# Refining a minibinder against an ANTAR domain-containing protein

The target is an ANTAR domain-containing protein from Actinomycetes, possibly a single domain of it: MESTFEAVRAEALFASTLQMSQSPADADVRAAVTMTLRGIGVQGCVARVATEFGDHPETASPRMHWALRMIHHAYAESCTPEVFNAPRAALA

The starting design is a minibinder of 93 residues: SEAEARRAIREFRILEREFRRGIRKLRRAKRRRRGDDDDREIRRLIKELFEIMRKLGRLLSKLRKRFGSEEARKAVSIVRVALFIMFVLFPDA

The predicted pose of the binder on its target:
Amino acid sequence: MESTFEAVRAEALFASTLQMSQSPADADVRAAVTMTLRGIGVQGCVARVATEFGDHPETASPRMHWALRMIHHAYAESCTPEVFNAPRAALA
Amino acid sequence: SEAEARRAIREFRILEREFRRGIRKLRRAKRRRRGDDDDREIRRLIKELFEIMRKLGRLLSKLRKRFGSEEARKAVSIVRVALFIMFVLFPDA
Repeated sequence: MESTFEAVRAEALFASTLQMSQSPADADVRAAVTMTLRGIGVQGCVARVATEFGDHPETASPRMHWALRMIHHAYAESCTPEVFNAPRAALA
Repeated sequence: SEAEARRAIREFRILEREFRRGIRKLRRAKRRRRGDDDDREIRRLIKELFEIMRKLGRLLSKLRKRFGSEEARKAVSIVRVALFIMFVLFPDA
């Protein structure tokens, strides 16, 4: 279920006006997500994502990779590096 | 109008079928990946998915005005599956 919220948030960040070069702080990322969802909704965000991937896939792909990384960081409950060493089965 | 809604649903169903067919071809090509011919086919199939995504994006804009949330929800789901495939299954493309 968390992956669904992650997708919504990443799509909203993708559709926002925030630029990759700004290296925004977590609070700026969360604000951009909120403002964009308020402005054009989930369907609006997804429509922009789909159109950009169809029209400009070479720029859309790195932007979505960036958006996923930023969402992981801005909404992570833990930032510990032990993810690969800890037993992941308890989370699945 | 009613005719516009019917046409949009028809177009959506065509895109849905093309998407499912493309995914099957991609899975088969990935499973057989042994040489340059398979890599070239994977690239071509990814390009076809980009075209489907572009058409869905334009159609989804129409769905916001023409359809209830059910059809729009299905289109959103297809776009998200396409993103999953591109970023998880074929991250190099």

The site is a helical surface of the target, running mainly from V42 to H65. It offers nonpolar side chains such as V46, A50 and F53, along with the acidic E11 and D55. The binder meets it with helices 2 and 3.

All structures and binding effects here are computed, not measured. Each variant is built on the best design so far, called the template, and compared with it. Replacements are always in the binder.

## 1. R64S and V79I

R64, in helix 2, rests against target Q43, while V79, in helix 3, touches target V46. The bottom line on this pair is improved predicted binding.

S64 only grazes Q43, whereas I79 keeps V46 and also reaches target A50. The larger isoleucine may fill that nonpolar space better, though neither replacement can be credited alone. Both enter the template.

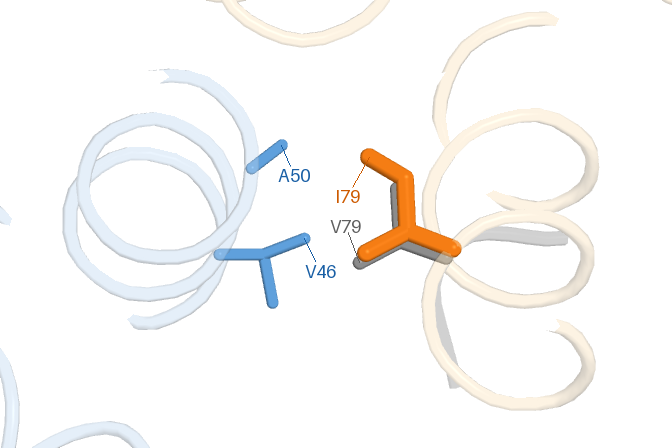
V79I beside target V46 and A50, with the old side chain gray, the new one orange and target residues blue. These views use one predicted model apiece and draw its polar contacts as dashes; the text follows the consensus of the predictions, so the two can differ.

## 2. F87M

Let's talk about F87M, in helix 3, where the phenylalanine lies against target F53, S61, M64, H65 and L68. The replacement is predicted to help binding and is kept.

Methionine retains only F53, M64 and H65. Its flexible chain may settle more easily in this template, but the contacts alone do not explain the gain.

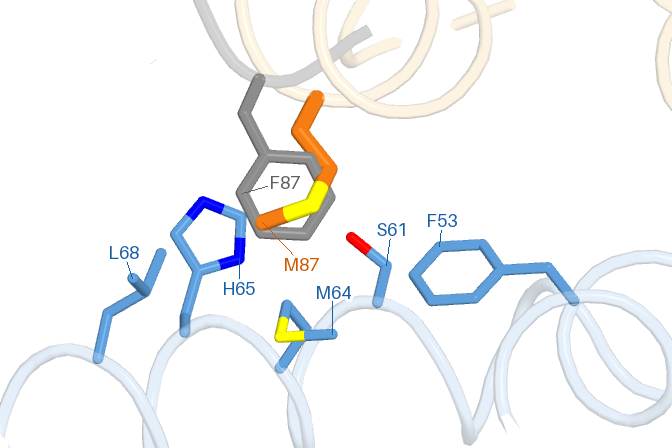
F87M among target F53, S61, M64, H65 and L68.

## 3. R54K

In helix 2, R54 lies along target G54 and D55, hydrogen bonding to the glycine's backbone and forming a salt bridge with the aspartate. The computed effect of R54K on binding is strongly unfavorable, so the template stands.

Lysine keeps the salt bridge but loses the hydrogen bond and the close fit against D55. Positive charge alone seems insufficient here.

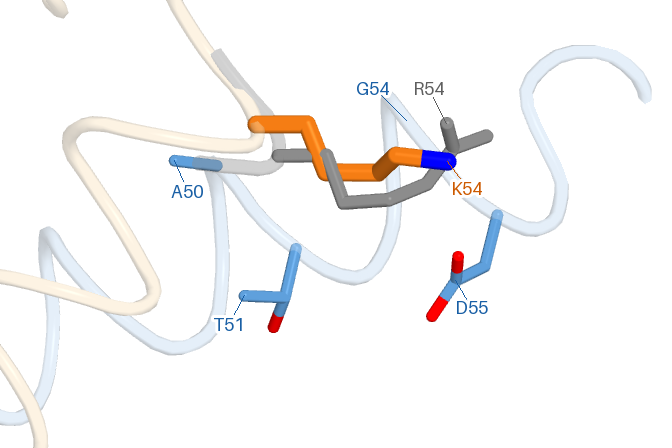
R54K near target A50, T51, G54 and D55.

## 4. G57A

G57, in helix 2, makes only glancing contact with target A47, A50 and T51. G57A is worth a look, because it severely impairs predicted binding.

The variant has no reliable bound arrangement and is dropped. The helices probably approach so closely here that even an added methyl group cannot fit.

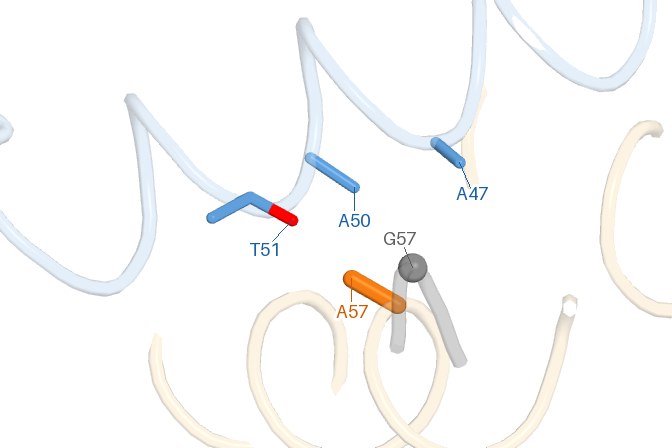
G57A opposite target A47, A50 and T51.

## 5. F50Y

F50, in helix 2, leans on target P57. In the prediction, F50Y appears beneficial to binding, and it joins the template.

Tyrosine preserves the proline contact, a pairing that generally suits aromatic rings. Its hydroxyl may be comfortable in a partly exposed spot, although no new contact accounts for the improvement.

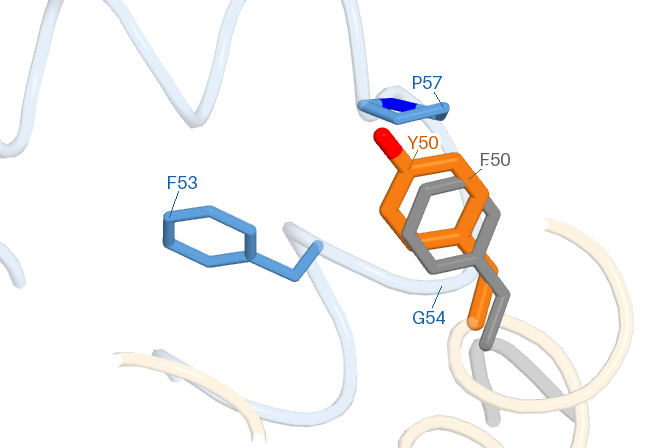
F50Y with target F53, G54 and P57.

## 6. R54K

With Y50 in place, R54 still has its backbone hydrogen bond to target G54 and its salt bridge to D55. Bottom line on R54K: poorer predicted binding.

Lysine again pairs with the charge of D55 without lying against it, and the hydrogen bond disappears. A looser fit is the likely cost, and arginine stays.

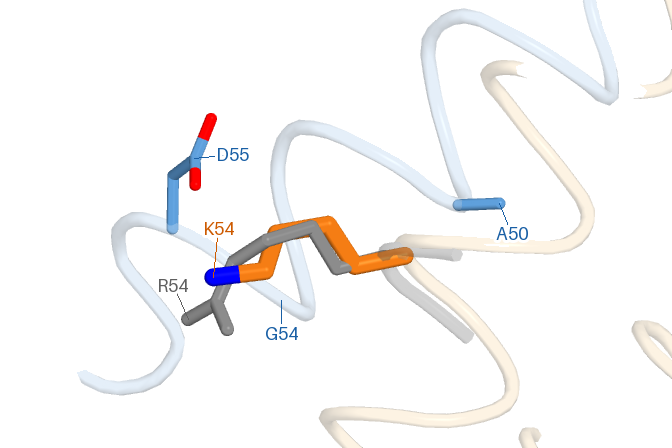
R54K beside target A50, G54 and D55.

## 7. F67V, V76T and L83H

Let's take F67V, V76T and L83H together. Loop residue F67 has no lasting target contact; in helix 3, V76 meets target V46, and L83 meets target V49 and F53. The combination is expected to hurt binding badly.

No dependable complex emerges, and the template is unchanged. Placing polar threonine and histidine against nonpolar surface is a plausible cause, but the individual effects cannot be separated.

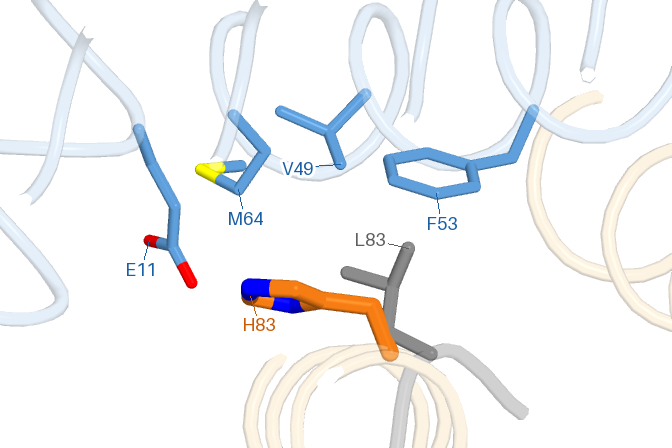
L83H among target E11, V49, F53 and M64.

## 8. R54K, A72G and M87P

R54 engages target G54 and D55. In helix 3, A72 brushes target Q43, and M87 sits against target F53, M64 and H65. The modelled effect of these replacements on binding is highly unfavorable.

The binder cannot be placed with confidence, and none is kept. Proline may disrupt helix 3, adding to the penalty already seen for lysine.

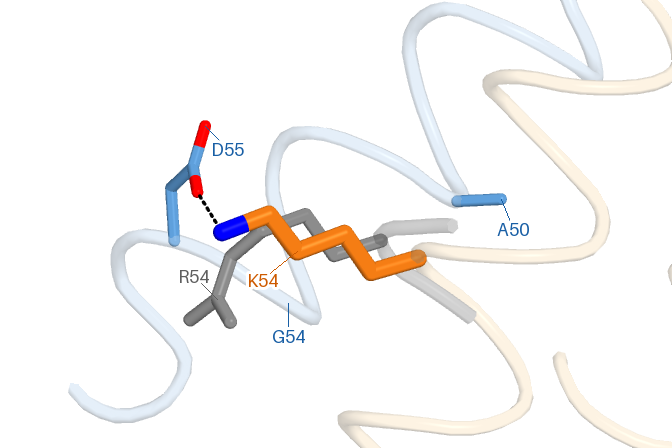
R54K with target A50, G54 and D55.

## 9. A8I and R54K

A8, in helix 1, makes no consistent target contact, while R54 holds target G54 and D55. The pair merits a look because it impairs predicted binding.

I8 stays out of the interface, and K54 retains only the salt bridge. Given its earlier results alone, lysine is the likelier cause. Both are set aside.

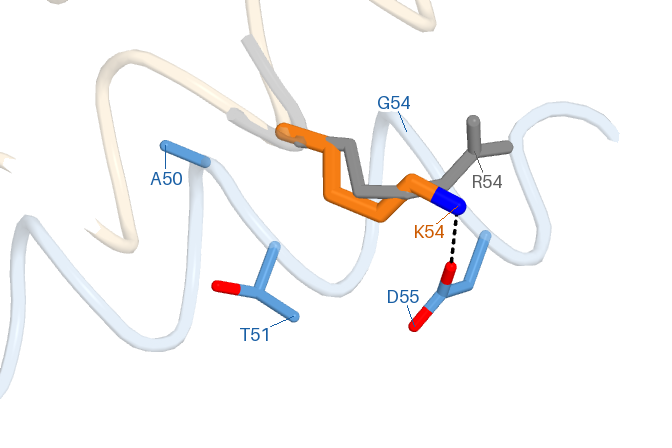
R54K facing target A50, T51, G54 and D55.

## 10. K47R, A72G and M86V

K47, in helix 2, has no regular partner on the target. In helix 3, A72 skims target Q43 and M86 skims target F53. Together, the replacements appear beneficial to modelled binding, and all are carried forward.

V86 now sits firmly against F53, while R47 and G72 gain no contacts. Compact, branched valine may fit the ring better, but its contribution is not isolated.

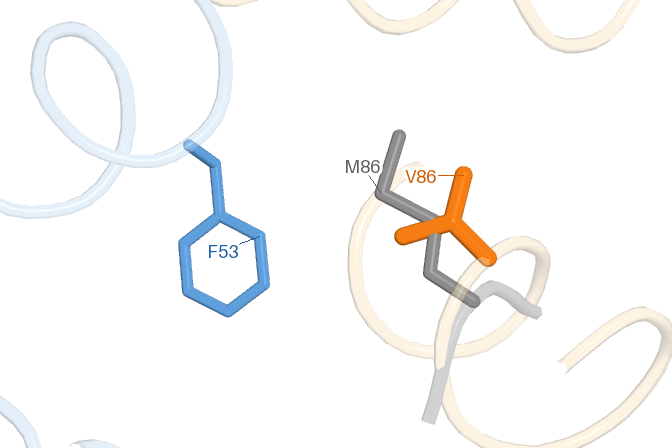
M86V next to target F53.

## 11. V88R

V88, in helix 3, has no persistent contact with the target. The bottom line on V88R is that predicted binding is essentially unaffected.

Arginine finds no stable partner either, which probably explains why so different a side chain is tolerated. The template keeps valine.

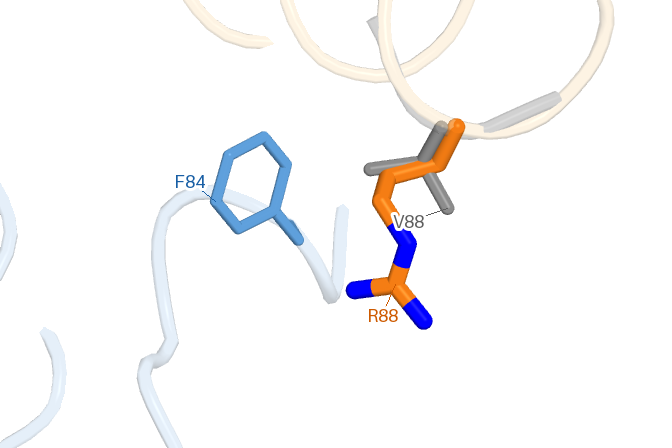
V88R near target F84, with the old binder laid onto the new pose.

## 12. V76A

Let's turn to V76A, which shortens a helix 3 side chain resting on target V46. It is predicted to hurt binding and is not adopted.

Alanine still touches V46, but presumably buries less of its nonpolar surface. A contact can persist while contributing less.

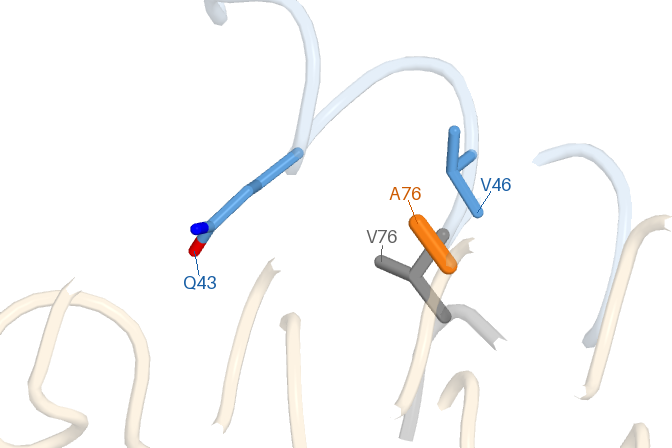
V76A beside target Q43 and V46.

## 13. R73D and M87F

In helix 3, R73 lightly touches target Q43, and M87 contacts target F53, M64 and H65. The computed effect of the pair on binding is roughly null, so the template stands.

D73 hydrogen bonds to Q43, and F87 adds target S61 and L68. Binder V76 also gains Q43, while binder L83 loses target V49. These gains and losses may offset each other.

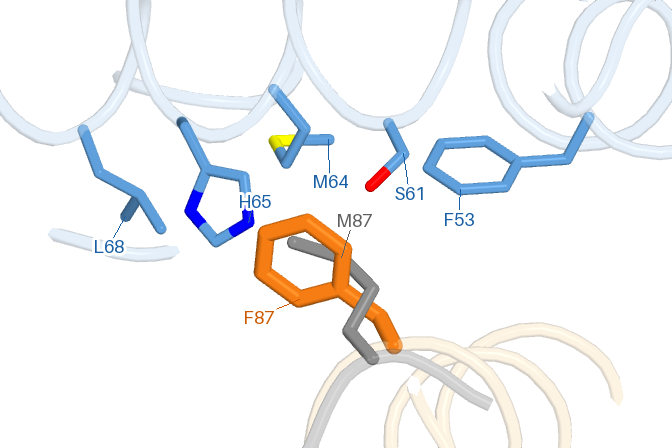
M87F among target F53, S61, M64, H65 and L68.

## 14. R73D

Here R73, at the fringe of target Q43, is replaced alone. R73D is worth a look, because it hardly moves predicted binding.

Aspartate only grazes Q43 this time, though binder V76 again reaches that residue. Tolerance of a charge reversal suggests that position 73 contributes little. R73 remains.

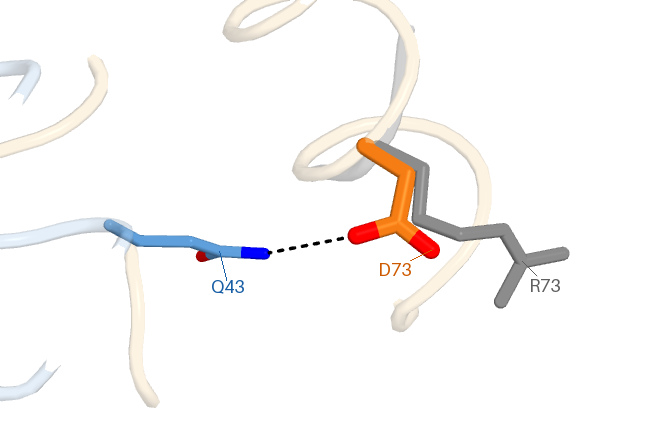
R73D next to target Q43.

## 15. M87F

M87, lying against target F53, M64 and H65, returns to phenylalanine on its own. M87F appears inconsequential for predicted binding, and methionine stays.

The ring adds target S61, L68, V83 and F84. Binder L26 and R27 meet target L91, while binder L83 trades target V49 for F84. Broader contact brings no evident benefit, and methionine's earlier advantage seems to depend on the surrounding sequence.

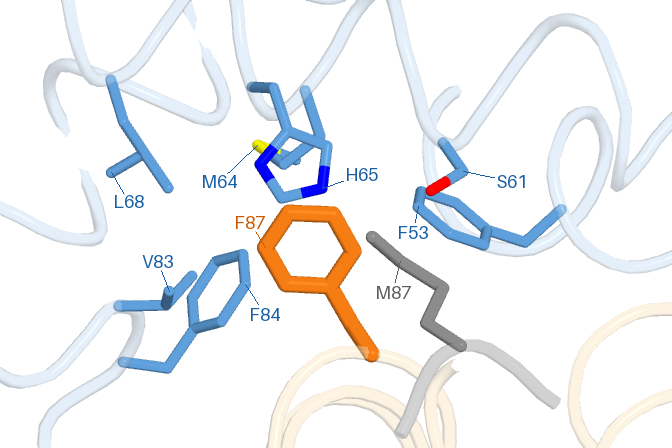
M87F with target F53, S61, M64, H65, L68, V83 and F84.

## 16. R73Q and I79D

R73 brushes target Q43, and I79 covers target V46 and A50. Bottom line on this pair: much poorer predicted binding.

The variant yields no trustworthy placement and is discarded. Since position 73 tolerates aspartate, suspicion falls on I79D, which would press a charge against nonpolar surface, although it is not tested alone.

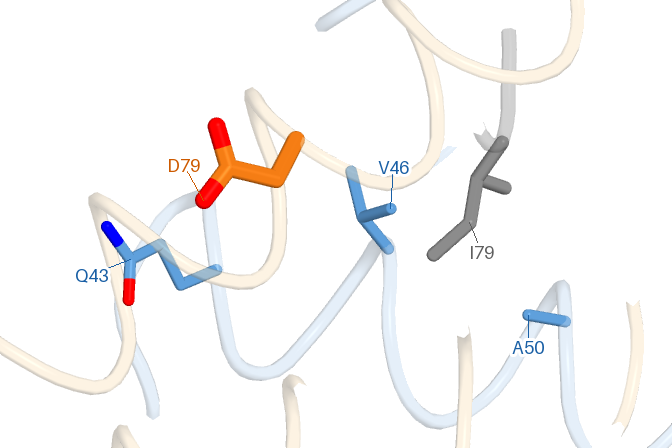
I79D near target Q43, V46 and A50, with the variant laid onto the earlier design's pose.

## 17. R80V

Let's consider R80V, in helix 3, where the arginine forms a salt bridge with target E11. The replacement is expected to hurt binding severely.

No convincing bound structure results, and R80 stays. Short, uncharged valine cannot pair with E11, which suggests that this bridge helps anchor the helix.

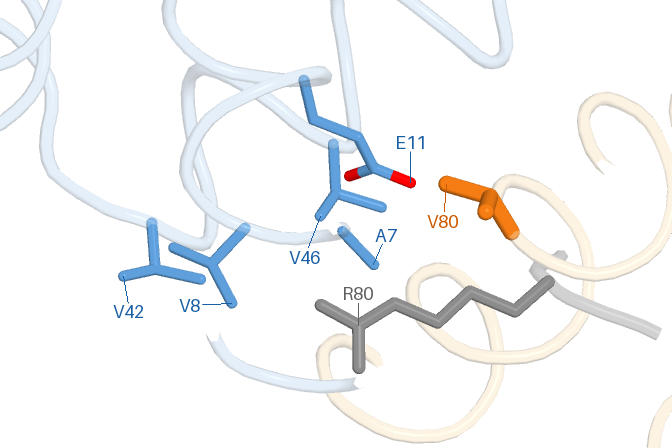
R80V among target A7, V8, E11, V42 and V46.

## 18. R54Y

R54 lies along target G54 and D55, forming a salt bridge with the latter. The predicted effect of R54Y on binding is about neutral, and the template keeps arginine.

Tyrosine covers target T51, G54 and D55 without a salt bridge, and binder R58 loses its own bridge to D55. The ring's broad contact may compensate, offering coverage that lysine lacks.

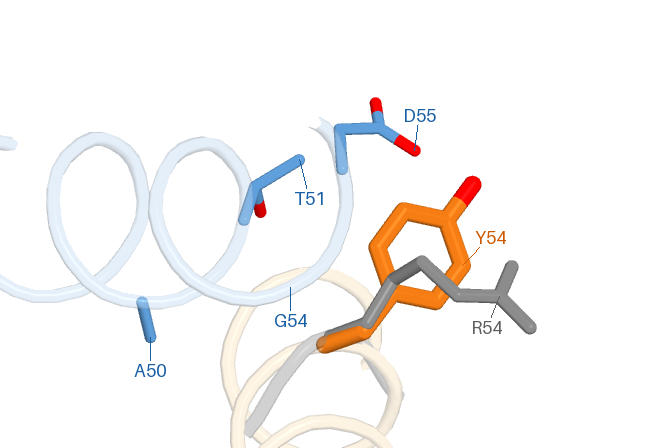
R54Y beside target A50, T51, G54 and D55.

## The resulting design

The best design is variant 10, which carries K47R, F50Y, R64S, A72G, V79I, M86V and F87M. Its predicted binding is far better than that of the starting design, and its interface is modelled with confidence.

Its sequence is: SEAEARRAIREFRILEREFRRGIRKLRRAKRRRRGDDDDREIRRLIRELYEIMRKLGRLLSKLSKRFGSEEGRKAVSIIRVALFIVMVLFPDA

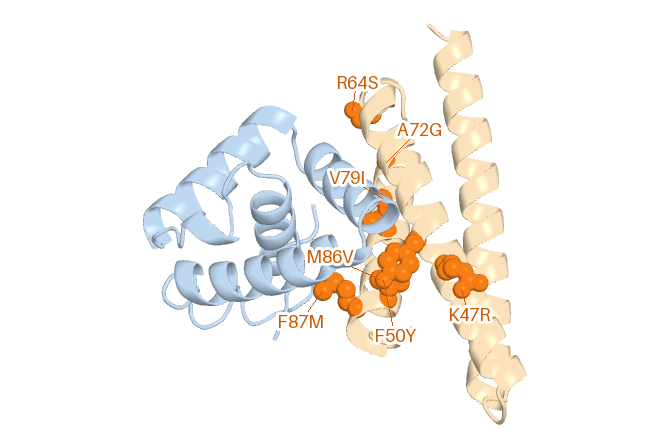
The whole final complex, with the target pale blue, the binder pale orange and side chains that differ from the start as orange spheres.

## What this target wants from a binder

The predictions favor a nonpolar core. On helix 3, V76 and I79 cover target V46, with I79 extending to A50, while L83, V86 and M87 gather around target F53. Phenylalanine serves about as well at binder position 87 in the final background. On helix 2, Y50 meets target F53 and P57, M53 meets target A50 and F53, and L60 meets target A47. Glycine is preferred to alanine at binder position 57, probably for lack of room.

Around that core, they favor R80 paired with target E11, and a side chain at binder position 54 that lies against both target G54 and D55, as arginine and tyrosine do. Binder R58 also pairs with D55 in the final design, while positions 73 and 88 look permissive.

They disfavor lysine at 54, alanine at 57 or 76, and valine at 80. Polar or charged residues at 76, 79 and 83, and proline at 87, also look best avoided, though that evidence comes only from combined replacements.